Scientist: The target is a bacterial MoaD/ThiS family protein: MNDTVDQTVEVKVELFGRARIAADRREVTVVVPNRAGARDVAAALLESCPELEGLAVLEDGSGLLESYTLNLNGTTFIGESPVPIEPGDTLLLFSSQAGG

The starting antibody Fv, numbered sequentially along each chain (H: heavy, L: light), is: VH: QVQLQQSDAELVKPGASVKISCKASGYTFTDYDMHWAKQKPEQGLEWIGYIDPKNGDTKYNEKFKGKATLTADKSSSTAYMQLNSLTSEDSAVYFCKRNFTRHWGQGTTLTVSS VL: DIQMTQSPASLSVSVGETVTITCRASENIEDLLAWYQQKQGKSPQLLVYAADILADGVPSRFSGSGSGTQYSLKINSLQSEDFGSYYCQHFDGDIWTFGGGTRLEIK

Predicted starting complex, target first:
């Protein structure tokens, strides 16, 4: 494993519901640590899509709103504990409740 | 800045076809869907369909299947809508729109007259 | 098929008044609704998206609200430049459905 300054990875985040509308895109590409938790992804999303502030991402970029859920490759929920993120992975951002 | 520049107004005869263009600039054309809408006076807006310029995939409102054909040319960053078998009911202003909320073309007026 | 019913169809009001325009959806649309203003001869301009988020550059006298099947656009302290047509739109990622529109006229 290379531990250089570039310990980051580009990853696609697919957006659903209100987040998709606010970002005006089906998906965005963000740069996250190669071990990332929900807070890392939230910060990266806010940098790429300021429109998500106060909607899916907390205004200070410190995390997702409680009603939002982040999933790795459709199989694993991402919480506060960082998990490995690899090139080619896809993150899914959606509301954990109907109507978002 | 994002701009969608549509072709000029058209005056055509019933039964003809017309091809309206929407040239995009200020963004990566293949990253966004291009939607089309029709507006007749006093009838409001109707969605026609969209095209994904990346791969040419389309989706149409059922009312416009067979009437409208959407295409895109990646090399010129231009989306097209062809309307076939024109009748007076096709007289309207037609808009292109990038994705979901913010960016509209200026509209193209089509007049179908004998 | 989702239908959007917008009311009123037209409204005549004076500058300084408060106006409310409503859209009713035939089923729960989960706040996936936008509001547009359209001036005569121009393309629609976004006012509100995701039911209640004000678009950049839109004056704060505009606001959106609602949930489920019922949504509203409110204009406080109407200005002379606010007359025109207003439309709601539902978008679920693929299909767009527009309300019938509201023509707002200055009395």
């Amino acid at each position: 494993m290379n531990d250089t300054v570039d310990q980051t990875v580009e990853v696609k985040v697919e957006l659903f519901g209100r987040a998709r509308i606010a970002a005006d895109r089906r998906e965005v590409t963000v740069v996250v640590p190669n071990r990332a938790g929900a807070r890392d992804v939230a910060a990266a999303l806010l940098e790429s899509c300021p429109e998500l502030e106060g909607l899916a991402v907390l205004e200070d970029g410190s995390g997702l709103l409680e009603s939002y859920t982040l999933n790795l490759n459709g199989t694993t929920f991402i919480g506060e504990s960082p998990v490995p993120i690899e090139p080619g992975d896809t993150l899914l951002l959606f509301s954990s409740q109907a109507g978002g | 800045q994002v701009q969608l520049q549509q072709s000029d107004a058209e005056l055509v005869k019933p039964g003809a076809s017309v091809k309206i263009s929407c040239k995009a600039s200020g963004y990566t054309f293949t990253d966004y869907d291009m939607h089309w809408a029709k507006q007749k006076p006093e009838q409001g807006l109707e969605w026609i369909g969209y095209i994904d310029p990346k791969n040419g995939d389309t989706k149409y409102n059922e009312k416009f299947k067979g009437k409208a054909t959407l295409t895109a040319d990646k090399s010129s960053s231009t989306a097209y809508m062809q309307l076939n078998s024109l009748t007076s009911e096709d007289s309207a202003v037609y808009f292109c729109k990038r994705n979901f909320t913010r960016h509209w073309g200026q509209g193209t007026t089509l007049t179908v007259s004998s | 098929d989702i239908q959007m019913t917008q009311s009123p169809a037209s409204l005549s009001v004076s500058v300084g008044e408060t106006v409310t325009i409503t859209c009713r959806a035939s089923e729960n649309i989960e706040d996936l609704l936008a509001w547009y203003q359209q001036k005569q001869g121009k393309s629609p301009q976004l006012l509100v998206y995701a039911a209640d988020i004000l678009a950049d550059g839109v004056p704060s006298r505009f606001s959106g609200s609602g949930s489920g099947t019922q949504y509203s656009l409110k204009i406080n302290s109407l200005q002379s430049e606010d007359f025109g047509s207003y439309y709601c739109q539902h978008f679920d990622g693929d299909i767009w459905t527009f309300g019938g529109g509201t023509r707002l006229e200055i009395k």

Colleague: Every structure and every effect on binding here is a computed estimate, and none has been measured.

Scientist: What does H:D31Y + L:Y49G do in the first trial?

Colleague: It performs on a par with the start in silico, so the start remains the incumbent. H:31 has no lasting target contact either way. Glycine removes the framework ring that lay against the target's Ile21 and Ala22, and H:Arg98 loses its salt bridge to the target's Asp24 as H:Arg102 moves in. The interface seems able to absorb this rearrangement.

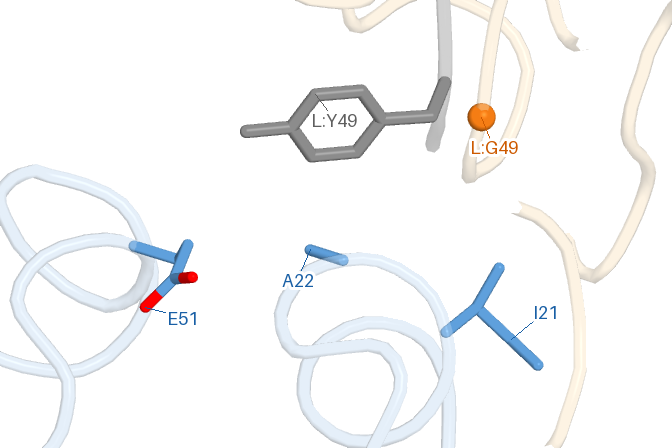
L:Y49G near the target's Ile21, Ala22 and Glu51, with old side chains gray, new ones orange and target residues blue. Each close-up shows one of several predicted models, with close polar atoms joined by dashes; the text follows the consensus of the predictions, so the two can differ.

Scientist: And H:Y50F + L:D31H?

Colleague: They make no real difference in silico and are dropped. Neither ring at H:50 engages the target steadily. In CDR-L1, histidine still rests against the target's Arg18 but gives up aspartate's salt bridge, which suggests that this charge pair is dispensable.

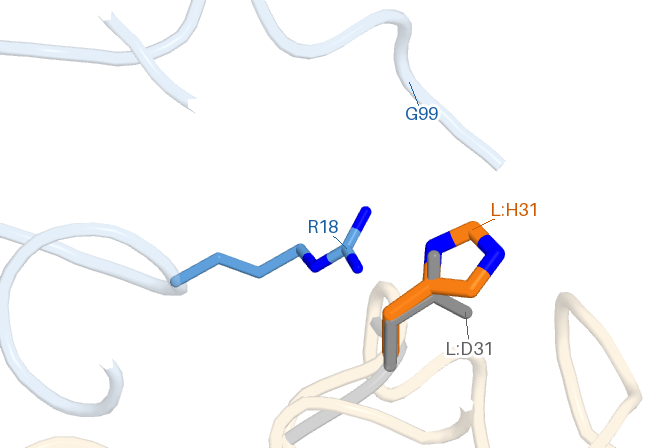
L:D31H with the target's Arg18 and Gly99.

Scientist: How about H:Y50S + H:F100H + L:F91Y?

Colleague: That underperforms badly in silico, with no dependable placement on the target. In the incumbent, H:Phe100 of CDR-H3 nestles among the target's Arg20, Ile21, Asp24 and Arg25, and L:Phe91 also meets Ile21. Making both rings more polar may weaken this packing, though the three substitutions cannot be separated.

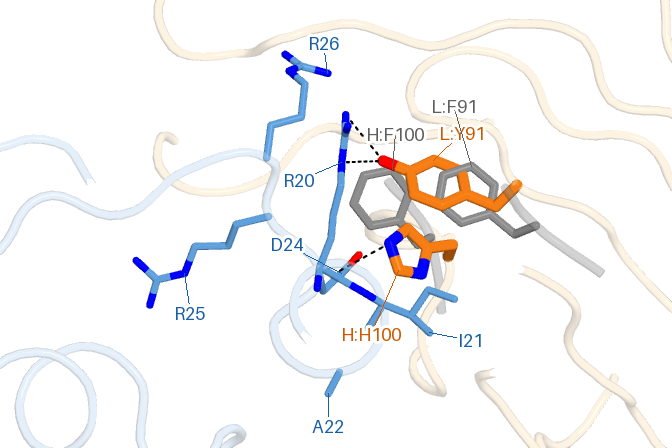
H:F100H and L:F91Y beside the target's Arg20 to Ala22 and Asp24 to Arg26.

Scientist: What comes of L:D31E + L:L32F + L:G93N?

Colleague: The variant underperforms in silico, and its binding mode is uncertain. Originally L:Asp31 pairs with the target's Arg18, L:Leu32 lies against Gly17 and Arg18, and L:Gly93 grazes Arg20. Every replacement is larger, so crowding is a plausible cause.

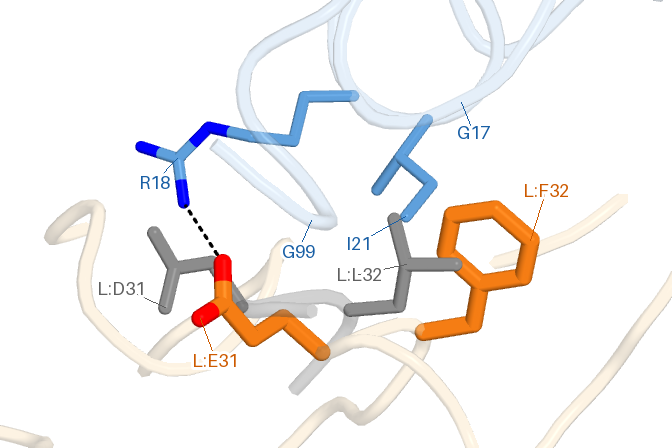
L:L32F and L:D31E with the target's Gly17, Arg18, Ile21 and Gly99.

Scientist: Suppose H:F100H comes with L:L32I?

Colleague: In silico it underperforms by a wide margin, again without a reliable complex. Histidine recurring in two such results suggests that a smaller, more polar ring suits the surface around the target's Ile21 poorly. But isoleucine also reshapes the contact with the target's Gly17 and Arg18, so the blame may be shared.

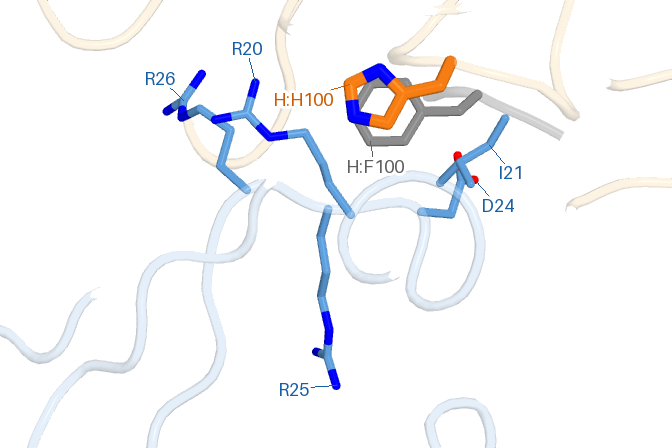
H:F100H among the target's Arg20, Ile21, Asp24, Arg25 and Arg26.

Scientist: What about H:F100Y + H:T101K?

Colleague: This pair outperforms the start in silico and becomes the incumbent. Tyrosine retains phenylalanine's packing and its backbone hydrogen bond to the target's Asp24. Lysine keeps threonine's backbone bond to Asp24, rests against Ala22 and Asp24, and adds a hydrogen bond to Ala22's backbone. Its longer reach may help, though the tyrosine could contribute too.

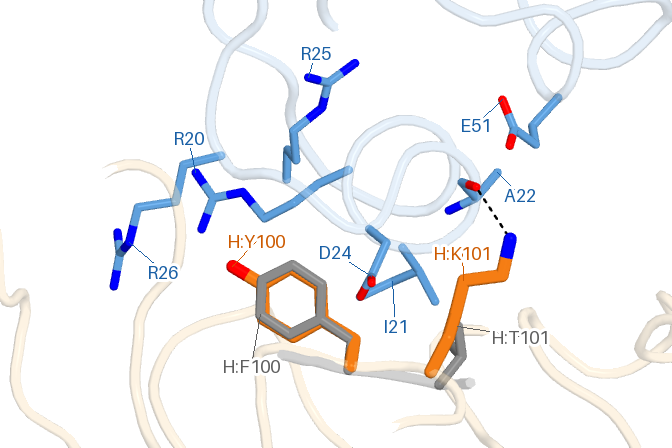
H:F100Y and H:T101K with nearby target residues, including Ile21, Ala22, Asp24 and Glu51.

Scientist: From there, H:N99K + H:Y100W + L:G93D?

Colleague: It falls far short, underperforming in silico with no trustworthy arrangement. H:Asn99 had hydrogen-bonded to the backbone of the target's Asp24, next to the closely surrounded H:Tyr100. Lysine and tryptophan may overfill that space, while aspartate costs CDR-L3 a flexible glycine near the target's Arg20.

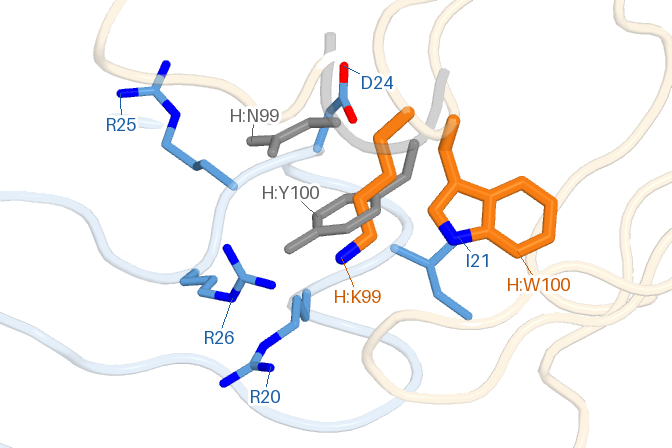
H:Y100W and H:N99K by the target's Arg20, Ile21, Asp24, Arg25 and Arg26.

Scientist: How does H:N99G + L:D92L fare?

Colleague: It outperforms the incumbent in silico, and both substitutions carry forward. Glycine surrenders asparagine's hydrogen bond and only brushes the target's Asp24, while L:92 makes no steady contact before or after. Elsewhere, H:Tyr32 now meets Asp24 and L:Asp94 forms a salt bridge with the target's Arg20. Perhaps the loops settle better, so the benefit could be indirect.

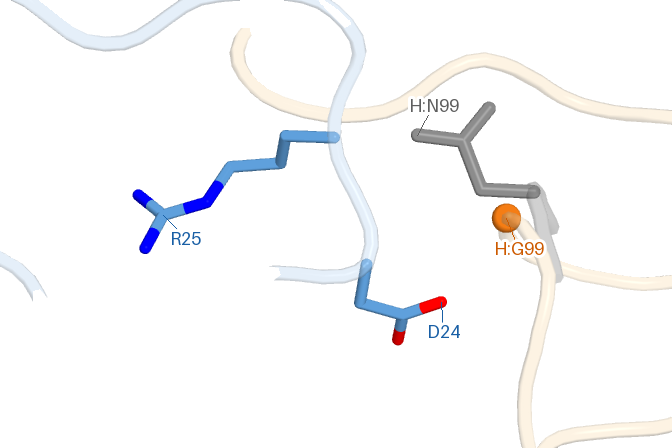
H:N99G next to the target's Asp24 and Arg25.

Scientist: Next, H:R98Y + L:L32I?

Colleague: That underperforms severely in silico. Tyrosine cannot keep H:Arg98's salt bridge to the target's Asp24, although H:Arg102 picks one up. Isoleucine at L:32 keeps the target's Gly17 but trades Arg18 for Ile21, and L:Ala50 loses Arg18 too. Either disturbance could matter, and the replacement bridge evidently does not make up the loss.

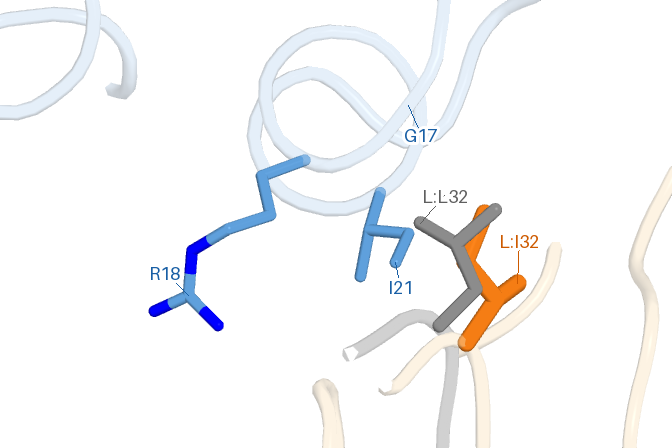
L:L32I with the target's Gly17, Arg18 and Ile21.

Scientist: What happens with H:D33K + L:Y49G?

Colleague: The design underperforms heavily in silico, and no convincing complex emerges. H:Asp33 in CDR-H1 had paired with the target's Arg26, so lysine would bring like charges together. Since L:Y49G was tolerated in the first trial, the charge reversal is the likelier cause, although the background has changed.

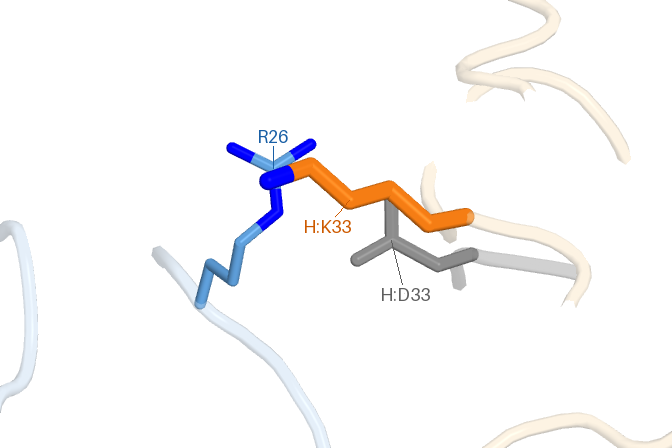
H:D33K laid onto the earlier design's pose, beside the target's Arg26.

Scientist: And H:D52E + H:R98N + L:I53L?

Colleague: Here the variant underperforms sharply in silico. Glutamate preserves the CDR-H2 salt bridge to the target's Arg26, and L:53 still skims Arg18 and Leu55. Asparagine at H:98, however, loses hold of the target's Asp24, and H:Tyr100 slips off Arg25, even as H:Asp31 gains a bridge there. Both replacements of H:Arg98 accompany large drops, so I suspect that arginine matters.

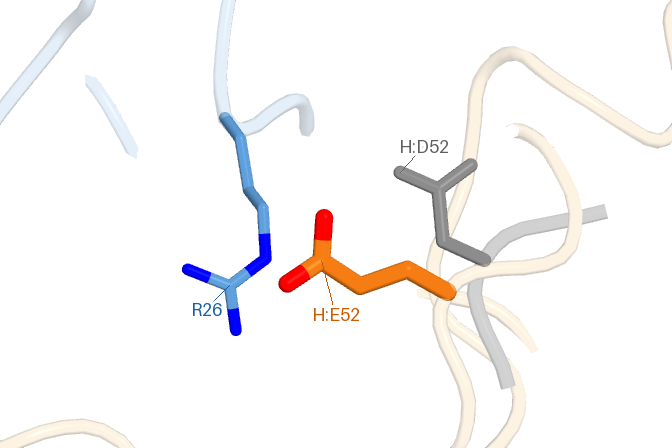
H:D52E facing the target's Arg26.

Scientist: What of L:E30I + L:D52W + L:F91I?

Colleague: They underperform in silico. L:30 loses a faint contact with the target's Ala98, and tryptophan in CDR-L2 leans against Arg18 where aspartate made a salt bridge. Isoleucine at L:91 still reaches the target's Ile21, perhaps less snugly than a flat ring. L:Asp94's bridge to Arg20 also goes, leaving several possible causes.

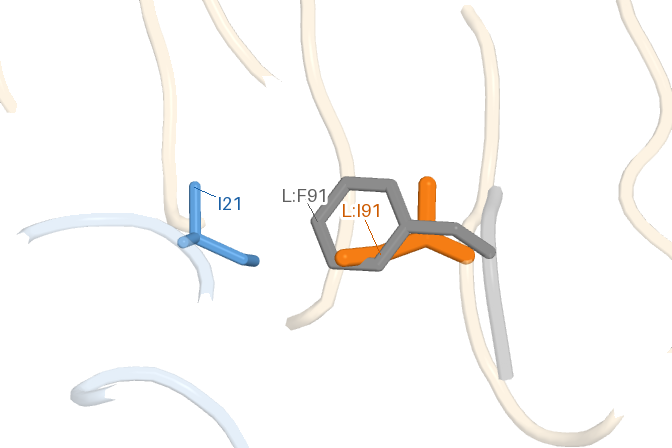
L:F91I against the target's Ile21.

Scientist: Take H:K101I + L:I53L + L:I95P.

Colleague: This set outperforms in silico and is the new incumbent. H:Ile101 keeps the backbone bond to the target's Asp24 and brings a hydrophobic side chain against Ile21. H:Arg102 takes over lysine's hydrogen bond to the backbone of the target's Ala22, and H:Asp31 pairs with Arg25. Meanwhile L:Tyr49 leaves Ile21 and L:Asp94 releases Arg20. L:Leu53 remains marginal and L:Pro95 has no steady contact, so H:Ile101 is the most direct explanation, though proline could help shape CDR-L3.

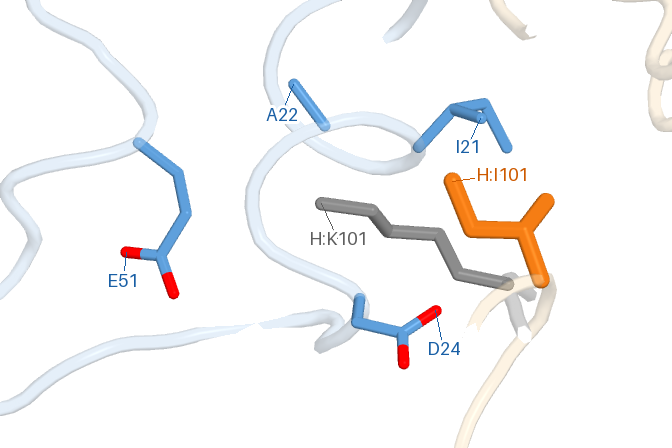
H:K101I near the target's Ile21, Ala22, Asp24 and Glu51.

Scientist: Then H:D33G + H:Y50I + L:L53Y?

Colleague: The incumbent stays, as this underperforms in silico. L:Tyr53 makes fuller contact with the target's Arg18 and Leu55. But glycine removes H:Asp33's bridge to the target's Arg26, H:50 no longer brushes that arginine, and H:Asp52 loses its bridge as well. The extra packing apparently cannot offset leaving Arg26 without its acidic partners.

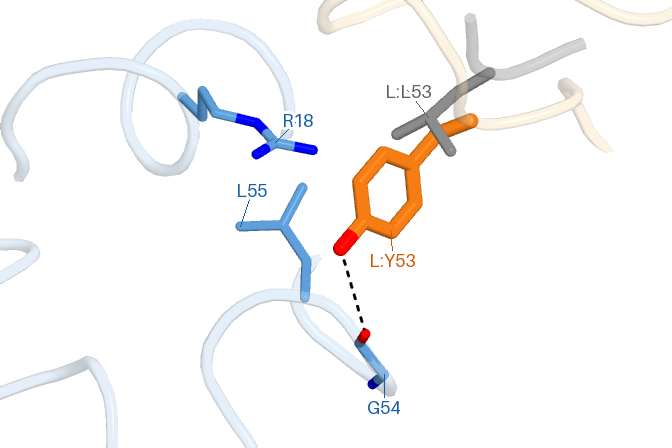
L:L53Y with the target's Arg18, Gly54 and Leu55.

Scientist: Where does L:L32R + L:F91I land?

Colleague: Below the incumbent: it underperforms in silico. L:Arg32 abandons the target's Gly17 and Arg18 for Ile21, perhaps repelled by Arg18's charge. L:Ile91 still touches Ile21, but H:Tyr100 no longer does, and H:Arg98 loses its bridge to Asp24. The disturbance seems to spread across both chains.

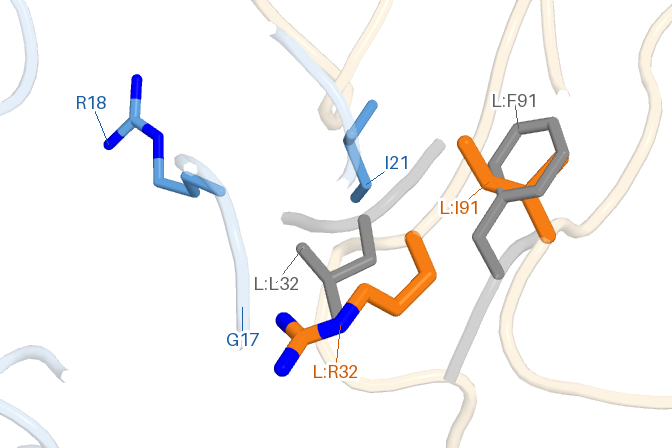
L:L32R and L:F91I around the target's Gly17, Arg18 and Ile21.

Scientist: How about H:Y32V + L:F91Y?

Colleague: It underperforms greatly in silico. L:Tyr91 keeps the target's Ile21 and adds a backbone hydrogen bond with Arg20, although L:Leu32 loses Arg18. Valine at H:32 holds the target's Arg25 but not Asp24. H:Asp31's bridge to Arg25 disappears, and H:Arg98 ends up near that like charge. The CDR-H1 ring may help organize these charges, but its role is not isolated.

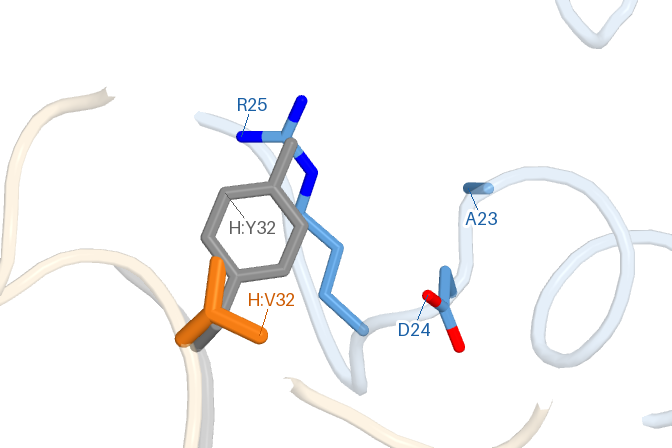
H:Y32V beside the target's Ala23, Asp24 and Arg25.

Scientist: What does H:Y50F + L:D52T give?

Colleague: A tie in silico, so neither is kept. Phenylalanine grazes the target's Arg26 just as tyrosine does. Threonine gives up the salt bridge to the target's Arg18 at no apparent cost. As with L:Asp31, charge pairing to this arginine looks optional, possibly because water competes well for it.

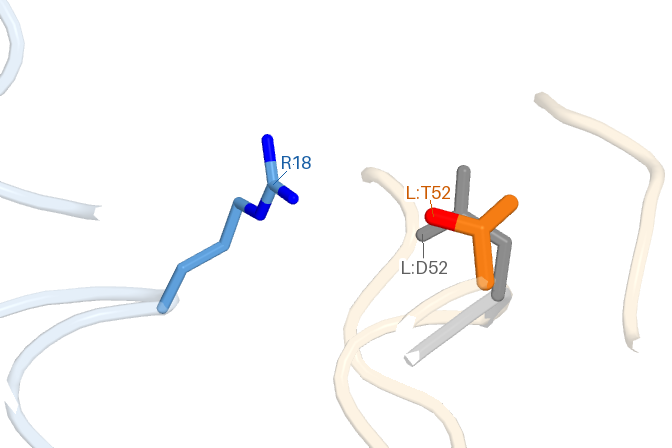
L:D52T near the target's Arg18.

Scientist: And H:G99N + H:I101K?

Colleague: Restoring those earlier residues underperforms in silico. Their hydrogen bonds to the backbone of the target's Asp24 and Ala22 return, but H:101 leaves Ile21, H:Arg102 loses Ala22, and H:Asp31 loses Arg25. This supports glycine and isoleucine as a pair, and shows that a regained hydrogen bond can come at the expense of other contacts.

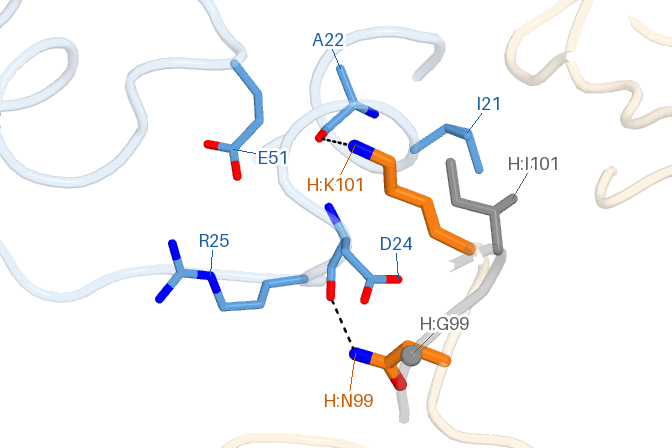
H:I101K and H:G99N with the target's Ile21, Ala22, Asp24, Arg25 and Glu51.

Scientist: Which design is best overall?

Colleague: The one carrying H:N99G + H:F100Y + H:T101I + L:I53L + L:D92L + L:I95P. It far outperforms the start in silico, with a confidently predicted interface. Its sequence is: VH: QVQLQQSDAELVKPGASVKISCKASGYTFTDYDMHWAKQKPEQGLEWIGYIDPKNGDTKYNEKFKGKATLTADKSSSTAYMQLNSLTSEDSAVYFCKRGYIRHWGQGTTLTVSS VL: DIQMTQSPASLSVSVGETVTITCRASENIEDLLAWYQQKQGKSPQLLVYAADLLADGVPSRFSGSGSGTQYSLKINSLQSEDFGSYYCQHFLGDPWTFGGGTRLEIK

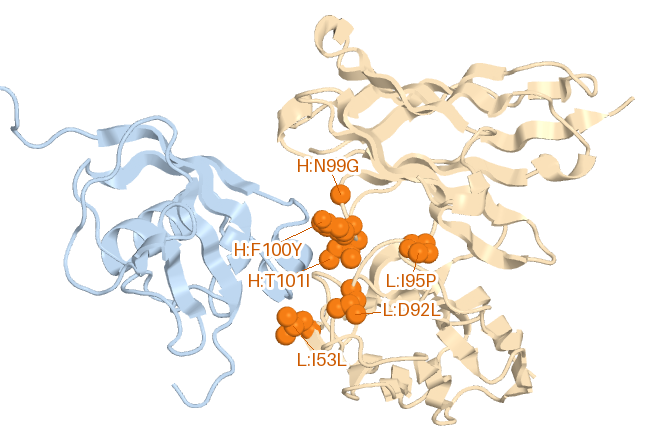
The final complex, with the target pale blue, the binder pale orange and side chains that differ from the start as orange spheres.

Scientist: So what does this target want from a binder?

Colleague: The predictions favor a binder centered on the target's stretch from Gly17 to Glu27. Around Ile21 they prefer a six-membered aromatic ring at H:100, isoleucine at H:101 and phenylalanine at L:91, with compact glycine at H:99. The target's Asp24 takes backbone hydrogen bonds from H:100 and H:101 and a salt bridge from H:Arg98, with H:Tyr32 alongside, while H:Arg102 bonds to Ala22's backbone.

Charges are complementary next door: H:Asp31 faces the target's Arg25, H:Asp33 and H:Asp52 face Arg26, and H:Lys54 faces Glu27. At the target's Gly17 and Arg18, the fit of L:Leu32 appears to count for more than either light-chain salt bridge tried there.

The predictions disfavor histidine or tryptophan at H:100, replacing H:Arg98, shrinking H:Tyr32, removing or reversing the charge at H:33, and the changes tried at L:32 and L:91. Each came with other substitutions, so these are patterns rather than isolated effects.